# Fitting a minibinder to a site of rings and charges

How can one small protein cover exposed aromatic rings while also satisfying the lysines and aspartates beside them? Oily surfaces favor burial, but burying a charge without a partner is costly. That is the problem posed by this site on haloacid dehalogenase-like hydrolase domain-containing protein 3 from Diploscapter pachys.

Target sequence: MSKIRALSFDVKDTILQLADSPSKNSVTYANFAAKRGIQLDQKRLFPAFLKHYDRLSVERPCFGHNSCGPRSWWIQLVSHSIEDSMEGTSNSGICEEIGSDLYDFYNTKEAWQLIEPHIGEILQKLSKSGLRLGVISNFDSRLHSLLRQFDLSKHFDSIVLSGEFGRKKPAPELFKSTAEQCGLRGTSELLHIGNDLDKDYKGAISAGAQALLFDPQNKHPNIPDQEKLVKICDLERILL

Starting minibinder, 75 residues: SSPKIRRLLELIDKLDDEDDDDKDKWDIDNLTPEERKELKSLLEDLESDEEFIHGRDAMQQSFGQFNLYDDIFNQ

A model of the two together, with the target as the first chain:
Amino acid sequence: MSKIRALSFDVKDTILQLADSPSKNSVTYANFAAKRGIQLDQKRLFPAFLKHYDRLSVERPCFGHNSCGPRSWWIQLVSHSIEDSMEGTSNSGICEEIGSDLYDFYNTKEAWQLIEPHIGEILQKLSKSGLRLGVISNFDSRLHSLLRQFDLSKHFDSIVLSGEFGRKKPAPELFKSTAEQCGLRGTSELLHIGNDLDKDYKGAISAGAQALLFDPQNKHPNIPDQEKLVKICDLERILL
Amino acid sequence: SSPKIRRLLELIDKLDDEDDDDKDKWDIDNLTPEERKELKSLLEDLESDEEFIHGRDAMQQSFGQFNLYDDIFNQ
């Protein structure tokens, strides 16, 4: 087994997660829609959202990379989903405004929270030990701003996003590009940490990297414990 | 597109109660016993699917606690 010289992290549901108290202080789909005169019904909206998410992921992959771009991609997703969930006449301009509001909201620290309170301290310790740090995420370019808002971006030597790269995990090119940006001899010196069994764990291994599956809820009990993480803070103990 | 998402959408479409004035109700009796078993297995498999998780997260953010399994099976 090659010596680890760099770590790469997935971000959504590994480092950051959506904030868990939207009903108390949040701006949400329902709140944004209601401010513009539209009442959403979750039972009709959810299937419409999945349909359009799936469609756009095929027609405009990687959040509209080299095509409409991520803002237009997300506005199309939201507006078409709302329009499909409604039986009466809807104003497409209003639905697009709701999509724009949501796009901007999810680019704020308010919409997100750290998965663990001391992530910045852990990343700093790992970097100070001589490890290079990277991000590999199936995410659009807003993630740069989100990482800055959480004071995390300073720790990363490489940030590879599908919305900017034009390929998504588990494609091996993302892991190889990260290894190159971190100055590694090859992917075998990269340890990738993420929560998705196929996109992160299997994807990293298939690219020749090493992997830890972040699985705090034990969704994958058939993966050996020594190949899993329950807490990000455990990386200090494992690697340092 | 994800074959599991496409199949989920087909099964959800069948849940519509054709005789009910309330179009927001899902009726599990519109599915055969085999389709009900398939839907349960599919929901379990989709717990790691990024597109499904995004949709569930968006609904949870909009409507509070959203439990698709309970809304379908434990009405």

Every structure and outcome here is a computer prediction, and no binding has been measured. Each candidate is made from the working design, the best one so far, and all edits are to the binder.

## 1. Glu50Gln + Asp57Lys + Ser62Glu

Binder Glu50 rests against target Lys199, binder Asp57 forms a salt bridge with target Lys12, and binder Ser62 hydrogen-bonds to the backbone of target Tyr29. What does Glu50Gln + Asp57Lys + Ser62Glu do?

The modelled interaction gets much weaker, and the binder has no reliable placement. Setting lysine against lysine is a plausible cause, though any of the edits could contribute.

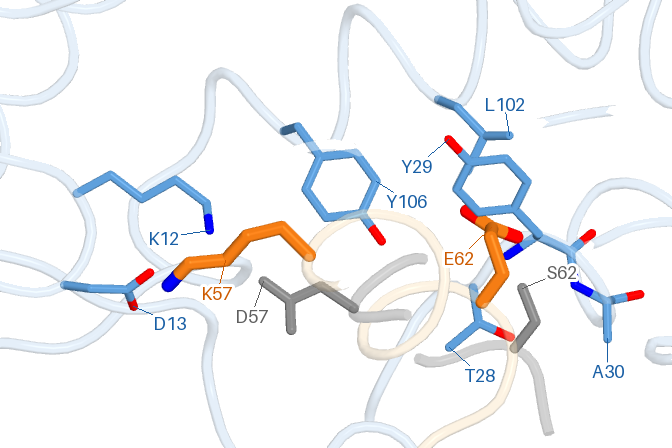
Ser62Glu and Asp57Lys, overlaid on the earlier pose near target Lys12, Asp13 and Tyr29, with old side chains gray, new ones orange and target residues blue. Dashes in these pictures mark polar contacts in a single prediction; only those that persist from model to model count as bonds in the text.

## 2. Asp24Trp

Binder Asp24 sits in a loop near a like charge, target Asp41. How does Asp24Trp fare?

It weakens the modelled interaction and leaves the pose uncertain. Any relief from repulsion may be outweighed by the difficulty of housing a large ring.

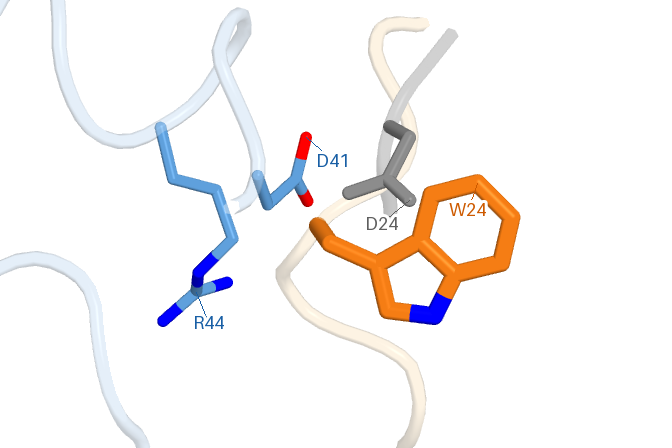
Asp24Trp beside target Asp41 and Arg44.

## 3. Ile5Gly + Glu47Asp + Gly55Asn

Binder Ile5 leans on target Asp54, while binder Glu47 grazes target Lys219 and binder Gly55 grazes target Phe46, Phe49 and Leu50. All three binder positions are helical. What follows from Ile5Gly + Glu47Asp + Gly55Asn?

A far weaker modelled interaction follows, with no dependable pose. Glycine may loosen the first helix, or asparagine may crowd the oily patch.

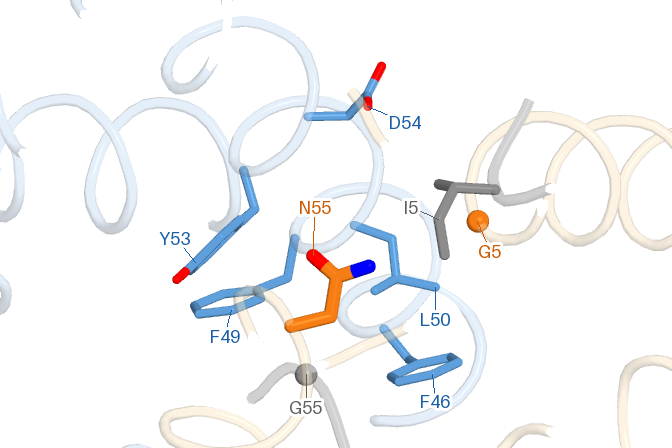
Gly55Asn and Ile5Gly, overlaid on the earlier pose near target Phe46, Phe49, Leu50 and Asp54.

## 4. Ser1Thr

At the binder's tip, Ser1 hydrogen-bonds to target Asp54. Ser1Thr keeps the hydroxyl and adds a methyl group. Does that matter?

The modelled interaction becomes much weaker, and the binder's position is unclear. The contacts do not explain so large an effect.

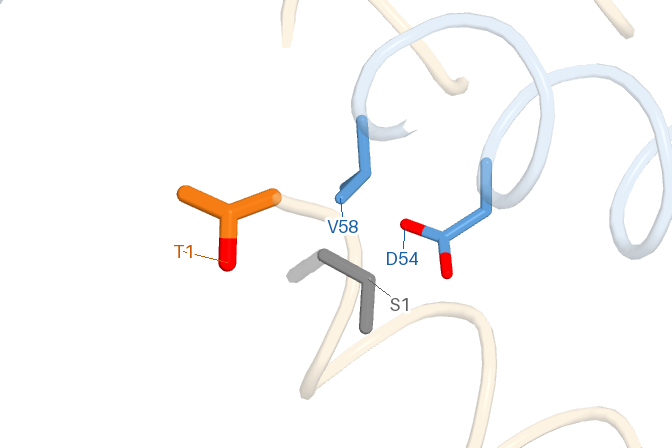
Ser1Thr, overlaid on the earlier pose near target Asp54 and Val58.

## 5. Ala58Val

In the binder's third helix, Ala58 lies against target Tyr29 and Phe49. What does the branched side chain of Ala58Val bring?

The modelled interaction gets much stronger, and this becomes the working design. Binder Val58 meets target Tyr106, and binder Ile5 and Leu8 now reach target Leu50, although some packing along the third helix is lost. Valine probably fills the space among the rings better than alanine.

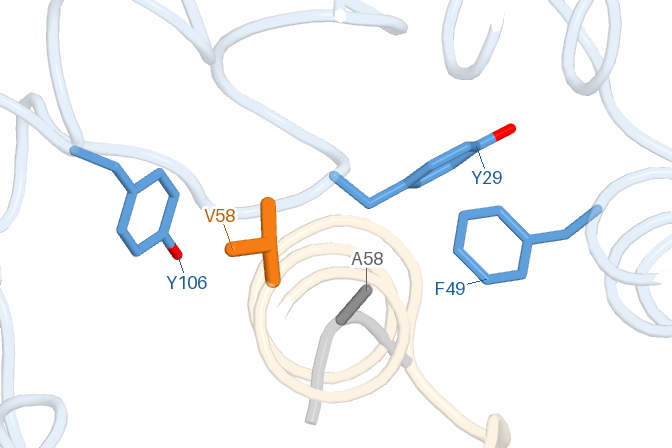
Ala58Val among target Tyr29, Phe49 and Tyr106.

## 6. Asp16Asn + Asp24Ile + Phe63Leu

Binder Asp16 forms a salt bridge with target Lys43, which binder Asp24 only brushes. Binder Phe63 nestles among target Leu40, Leu45, Ile82 and Leu102. Where does Asp16Asn + Asp24Ile + Phe63Leu lead?

The modelled interaction is about the same, so the edits are set aside. The salt bridge goes, binder Ile24 meets target Lys43 and Arg44, and binder Leu63 keeps much of the oily contact while adding target Phe32 and Ala33. Gains and losses may cancel.

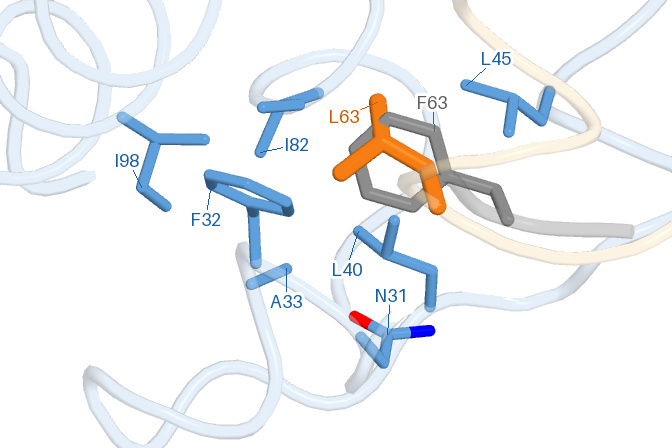
Phe63Leu near target Phe32, Ala33, Leu40, Leu45 and Ile82.

## 7. Trp26Phe

The binder's loop residue Trp26 lies along target Lys43. What happens with the smaller ring of Trp26Phe?

The modelled interaction gets weaker. Phenylalanine still touches that lysine, but contacts elsewhere lapse, including binder Phe66 with target Phe49. The larger ring may help steady this particular pose.

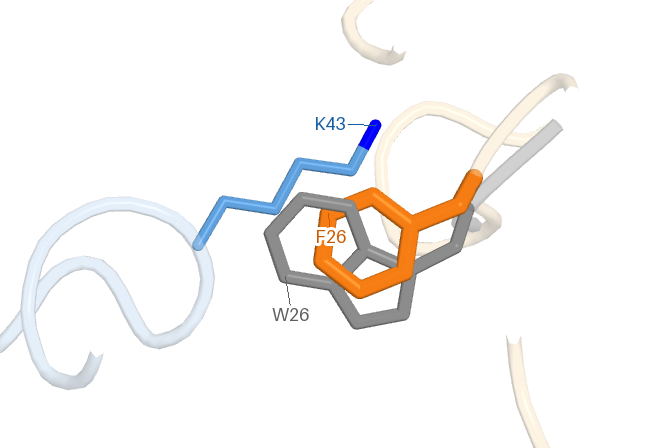
Trp26Phe beside target Lys43.

## 8. Ser48Glu + Glu51Tyr + His54Trp

The backbone of binder Ser48 hydrogen-bonds to target Lys199, binder Glu51 pairs with target Lys168, and binder His54 sits among target Lys12, Trp74, Trp112 and Phe139. How does the site take Ser48Glu + Glu51Tyr + His54Trp?

The result is a weaker modelled interaction in a shifted pose. Binder Glu48 pairs with target Lys219 but nears target Asp196, binder Tyr51 cannot keep the salt bridge, and binder Trp54 lies against target Phe49, Trp74 and Tyr106. Added bulk and poorer charge matching may share the blame.

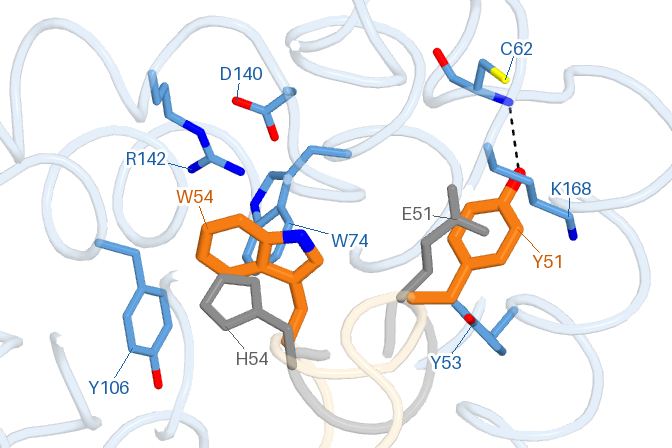
His54Trp and Glu51Tyr near target Tyr53, Trp74, Tyr106 and Lys168.

## 9. Asp16Ser + Asp49Lys + Glu50Asp

Binder Asp16 pairs with target Lys43, and binder Asp49 hydrogen-bonds to target Tyr53. Binder Glu50 now pairs with target Lys169 amid several aspartates. What comes of Asp16Ser + Asp49Lys + Glu50Asp?

The modelled interaction holds roughly level, and the working design stays. In a shifted pose, binder Ser16 hydrogen-bonds to target Lys43, binder Lys49 touches target Lys199, and binder Asp50 retains the bridge to target Lys169. Keeping that acid may cushion the change.

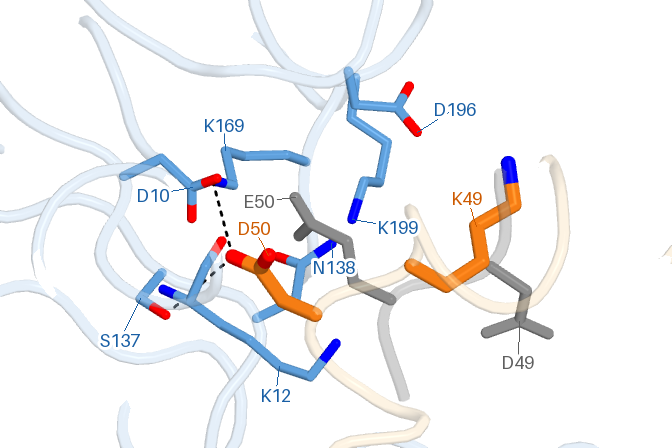
Glu50Asp and Asp49Lys near target Asp10, Asn138, Lys169 and Lys199.

## 10. Asp22Leu

Binder Asp22, in a loop, just skims target Lys43. What is the effect of making it oily with Asp22Leu?

The modelled interaction weakens. Leucine finds no lasting partner on the target, so a well-solvated charge is probably given up for nothing.

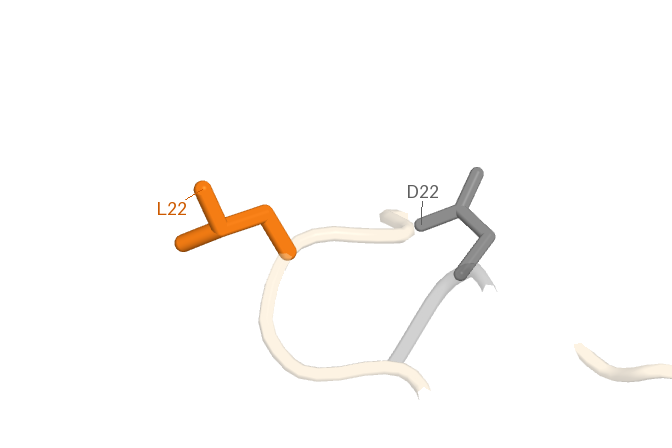
Asp22Leu, with the old binder overlaid on the new pose and no target residue near enough to draw.

## 11. Ser1Phe + Asp49Phe + Ser62Asp

Binder Ser1 now hardly reaches target Asp54, binder Asp49 hydrogen-bonds to target Tyr53, and binder Ser62 contacts target Tyr29 and Leu102. How does Ser1Phe + Asp49Phe + Ser62Asp turn out?

The modelled interaction comes out much weaker, and the pose moves. Binder Phe1 touches target Lys51 and Asp54, and binder Phe49 meets target Tyr53 without the hydrogen bond. Binder Asp62 has no stable contact, perhaps because a charge suits that partly oily spot poorly, but its effect is not isolated.

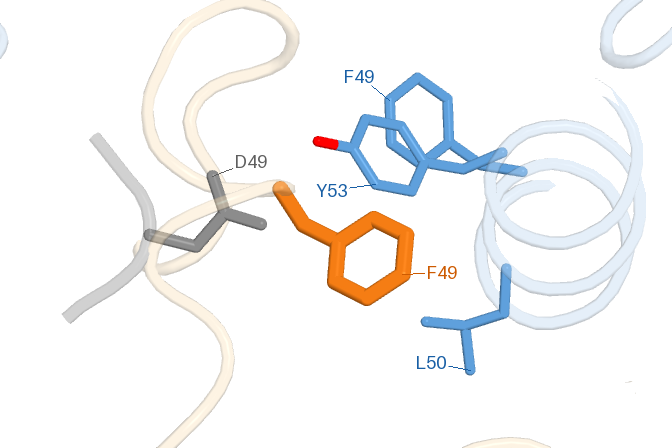
Asp49Phe near target Phe49, Leu50 and Tyr53, with the old binder overlaid on the new pose.

## 12. Ile53Gln

Just before the third helix, binder Ile53 makes glancing contact with target Lys12. What does the amide of Ile53Gln change?

It makes the modelled interaction weaker. Glutamine merely brushes target Asp13, and binder Asp49 loses its packing with target Tyr53. The amide seems to lack a partner in this pose.

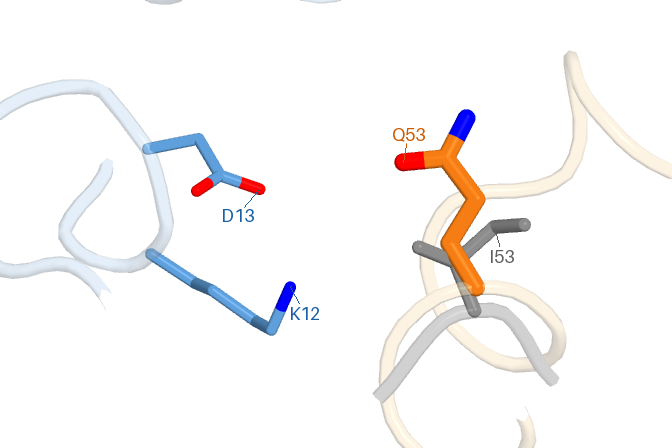
Ile53Gln near target Lys12 and Asp13.

## 13. Trp26Phe + Ile53Gln + Arg56Ala

Binder Trp26 rests on target Lys43, while binder Ile53 and Arg56 only graze target Lys12 and Phe49, respectively. What should we expect from Trp26Phe + Ile53Gln + Arg56Ala?

The modelled interaction gets stronger, and all three edits join the working design. The pose shifts, with binder Phe26 still on target Lys43. Binder Gln53 now tucks against target Trp74, Trp112 and Phe139 and hydrogen-bonds to target Asp140 and Arg142.

Two of these edits are unfavorable alone, so context matters. Removing the long arginine may let the binder settle where the amide has partners, but Arg56Ala is never tried by itself.

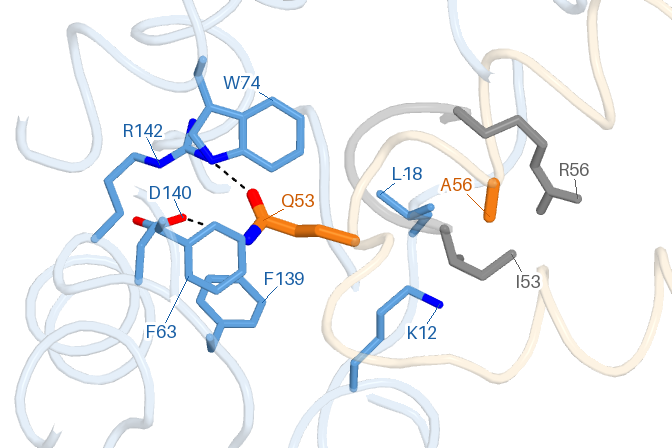
Ile53Gln and Arg56Ala near target Trp74, Phe139, Asp140 and Arg142, with the old binder overlaid on the new pose.

## 14. Phe26Leu + Glu50Arg + Phe52His

Binder Phe26 touches target Lys43. Binder Glu50 pairs with target Lys169 and hydrogen-bonds to target Lys12, Ser137 and Asn138, yet lies near target Asp10. Binder Phe52 covers target Phe46, Phe49, Leu50 and Tyr53. Which way does Phe26Leu + Glu50Arg + Phe52His go?

It goes toward a much weaker modelled interaction. Binder Leu26 keeps its contact, and binder Arg50 pairs with target Asp10 but gives up the old polar network. Binder His52 loses target Phe46 and Leu50. Together, these losses probably outweigh the new salt bridge.

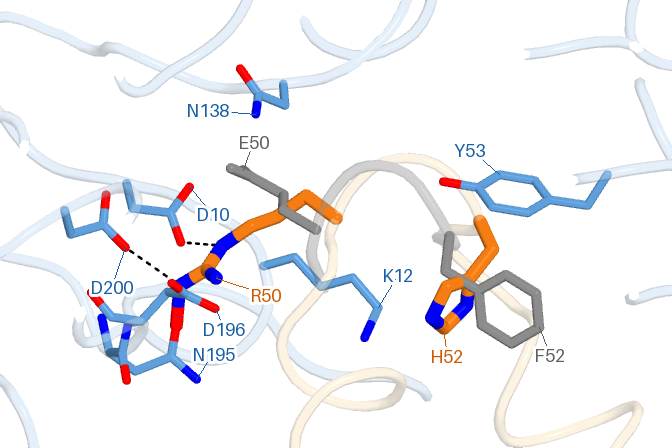
Glu50Arg and Phe52His near target Asp10, Lys12, Tyr53, Asn138 and Asn195.

## 15. Phe66Arg

Late in the third helix, binder Phe66 lies against target Gln42 and Lys43. What does trading a ring for a charge with Phe66Arg do?

The modelled interaction is essentially unchanged, and the edit is not kept. Arginine makes no persistent contact, but new ones elsewhere, such as binder Gln61 with target Tyr29 and Ala30, may compensate.

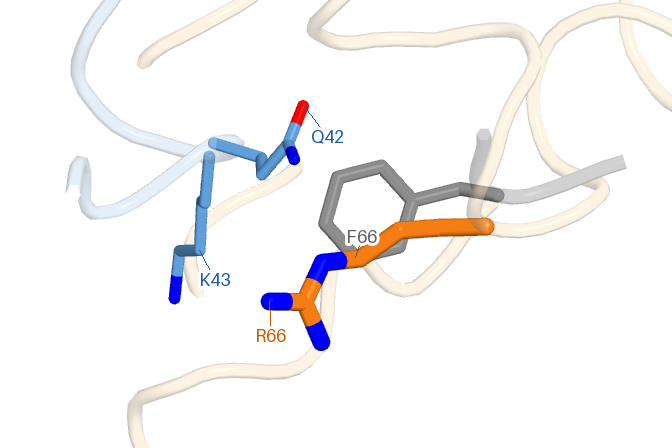
Phe66Arg beside target Gln42 and Lys43.

## What this target wants from a binder

The best design overall is candidate 13, which carries Trp26Phe + Ile53Gln + Arg56Ala + Ala58Val. Its modelled interaction is much stronger than that of the starting design, and its interface is predicted with confidence.

Final sequence: SSPKIRRLLELIDKLDDEDDDDKDKFDIDNLTPEERKELKSLLEDLESDEEFQHGADVMQQSFGQFNLYDDIFNQ

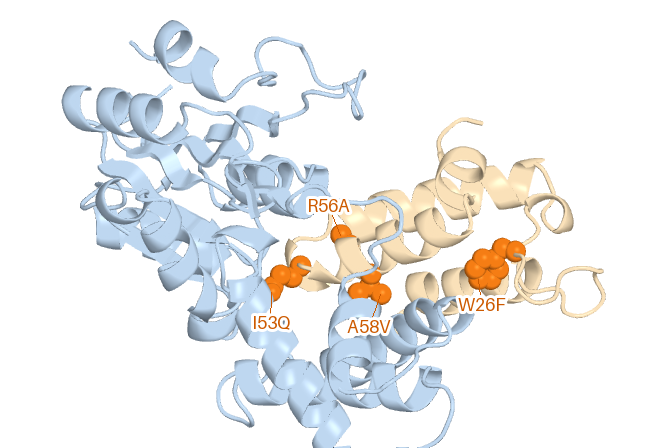
The whole final complex, with the target pale blue, the binder pale orange and side chains that differ from the start as orange spheres.

The predictions favor an interface centered on the binder's third helix and the loop before it. The clearest preference is for valine over alanine at binder position 58, which ends up against target Tyr29, Leu45, Phe46 and Phe49. The aromatic binder Phe52 and the aliphatic binder Ile5, Leu8 and Leu9 extend that oily cover.

On the polar side, the predictions favor acids at binder positions 50 and 51, facing target Lys169 and Lys168, though this evidence comes from combined edits. Glutamine at binder position 53 is favored in company with binder Ala56 and Phe26, but not alone. Binder positions 16, 63 and 66 appear more tolerant.

The designs the predictions disfavor include those with an acid at binder position 62 or without one at position 50, along with the single edits Ser1Thr, Asp22Leu and Asp24Trp. They point toward modest hydrophobic bulk among the target's rings, and polar groups placed where the pose gives them partners.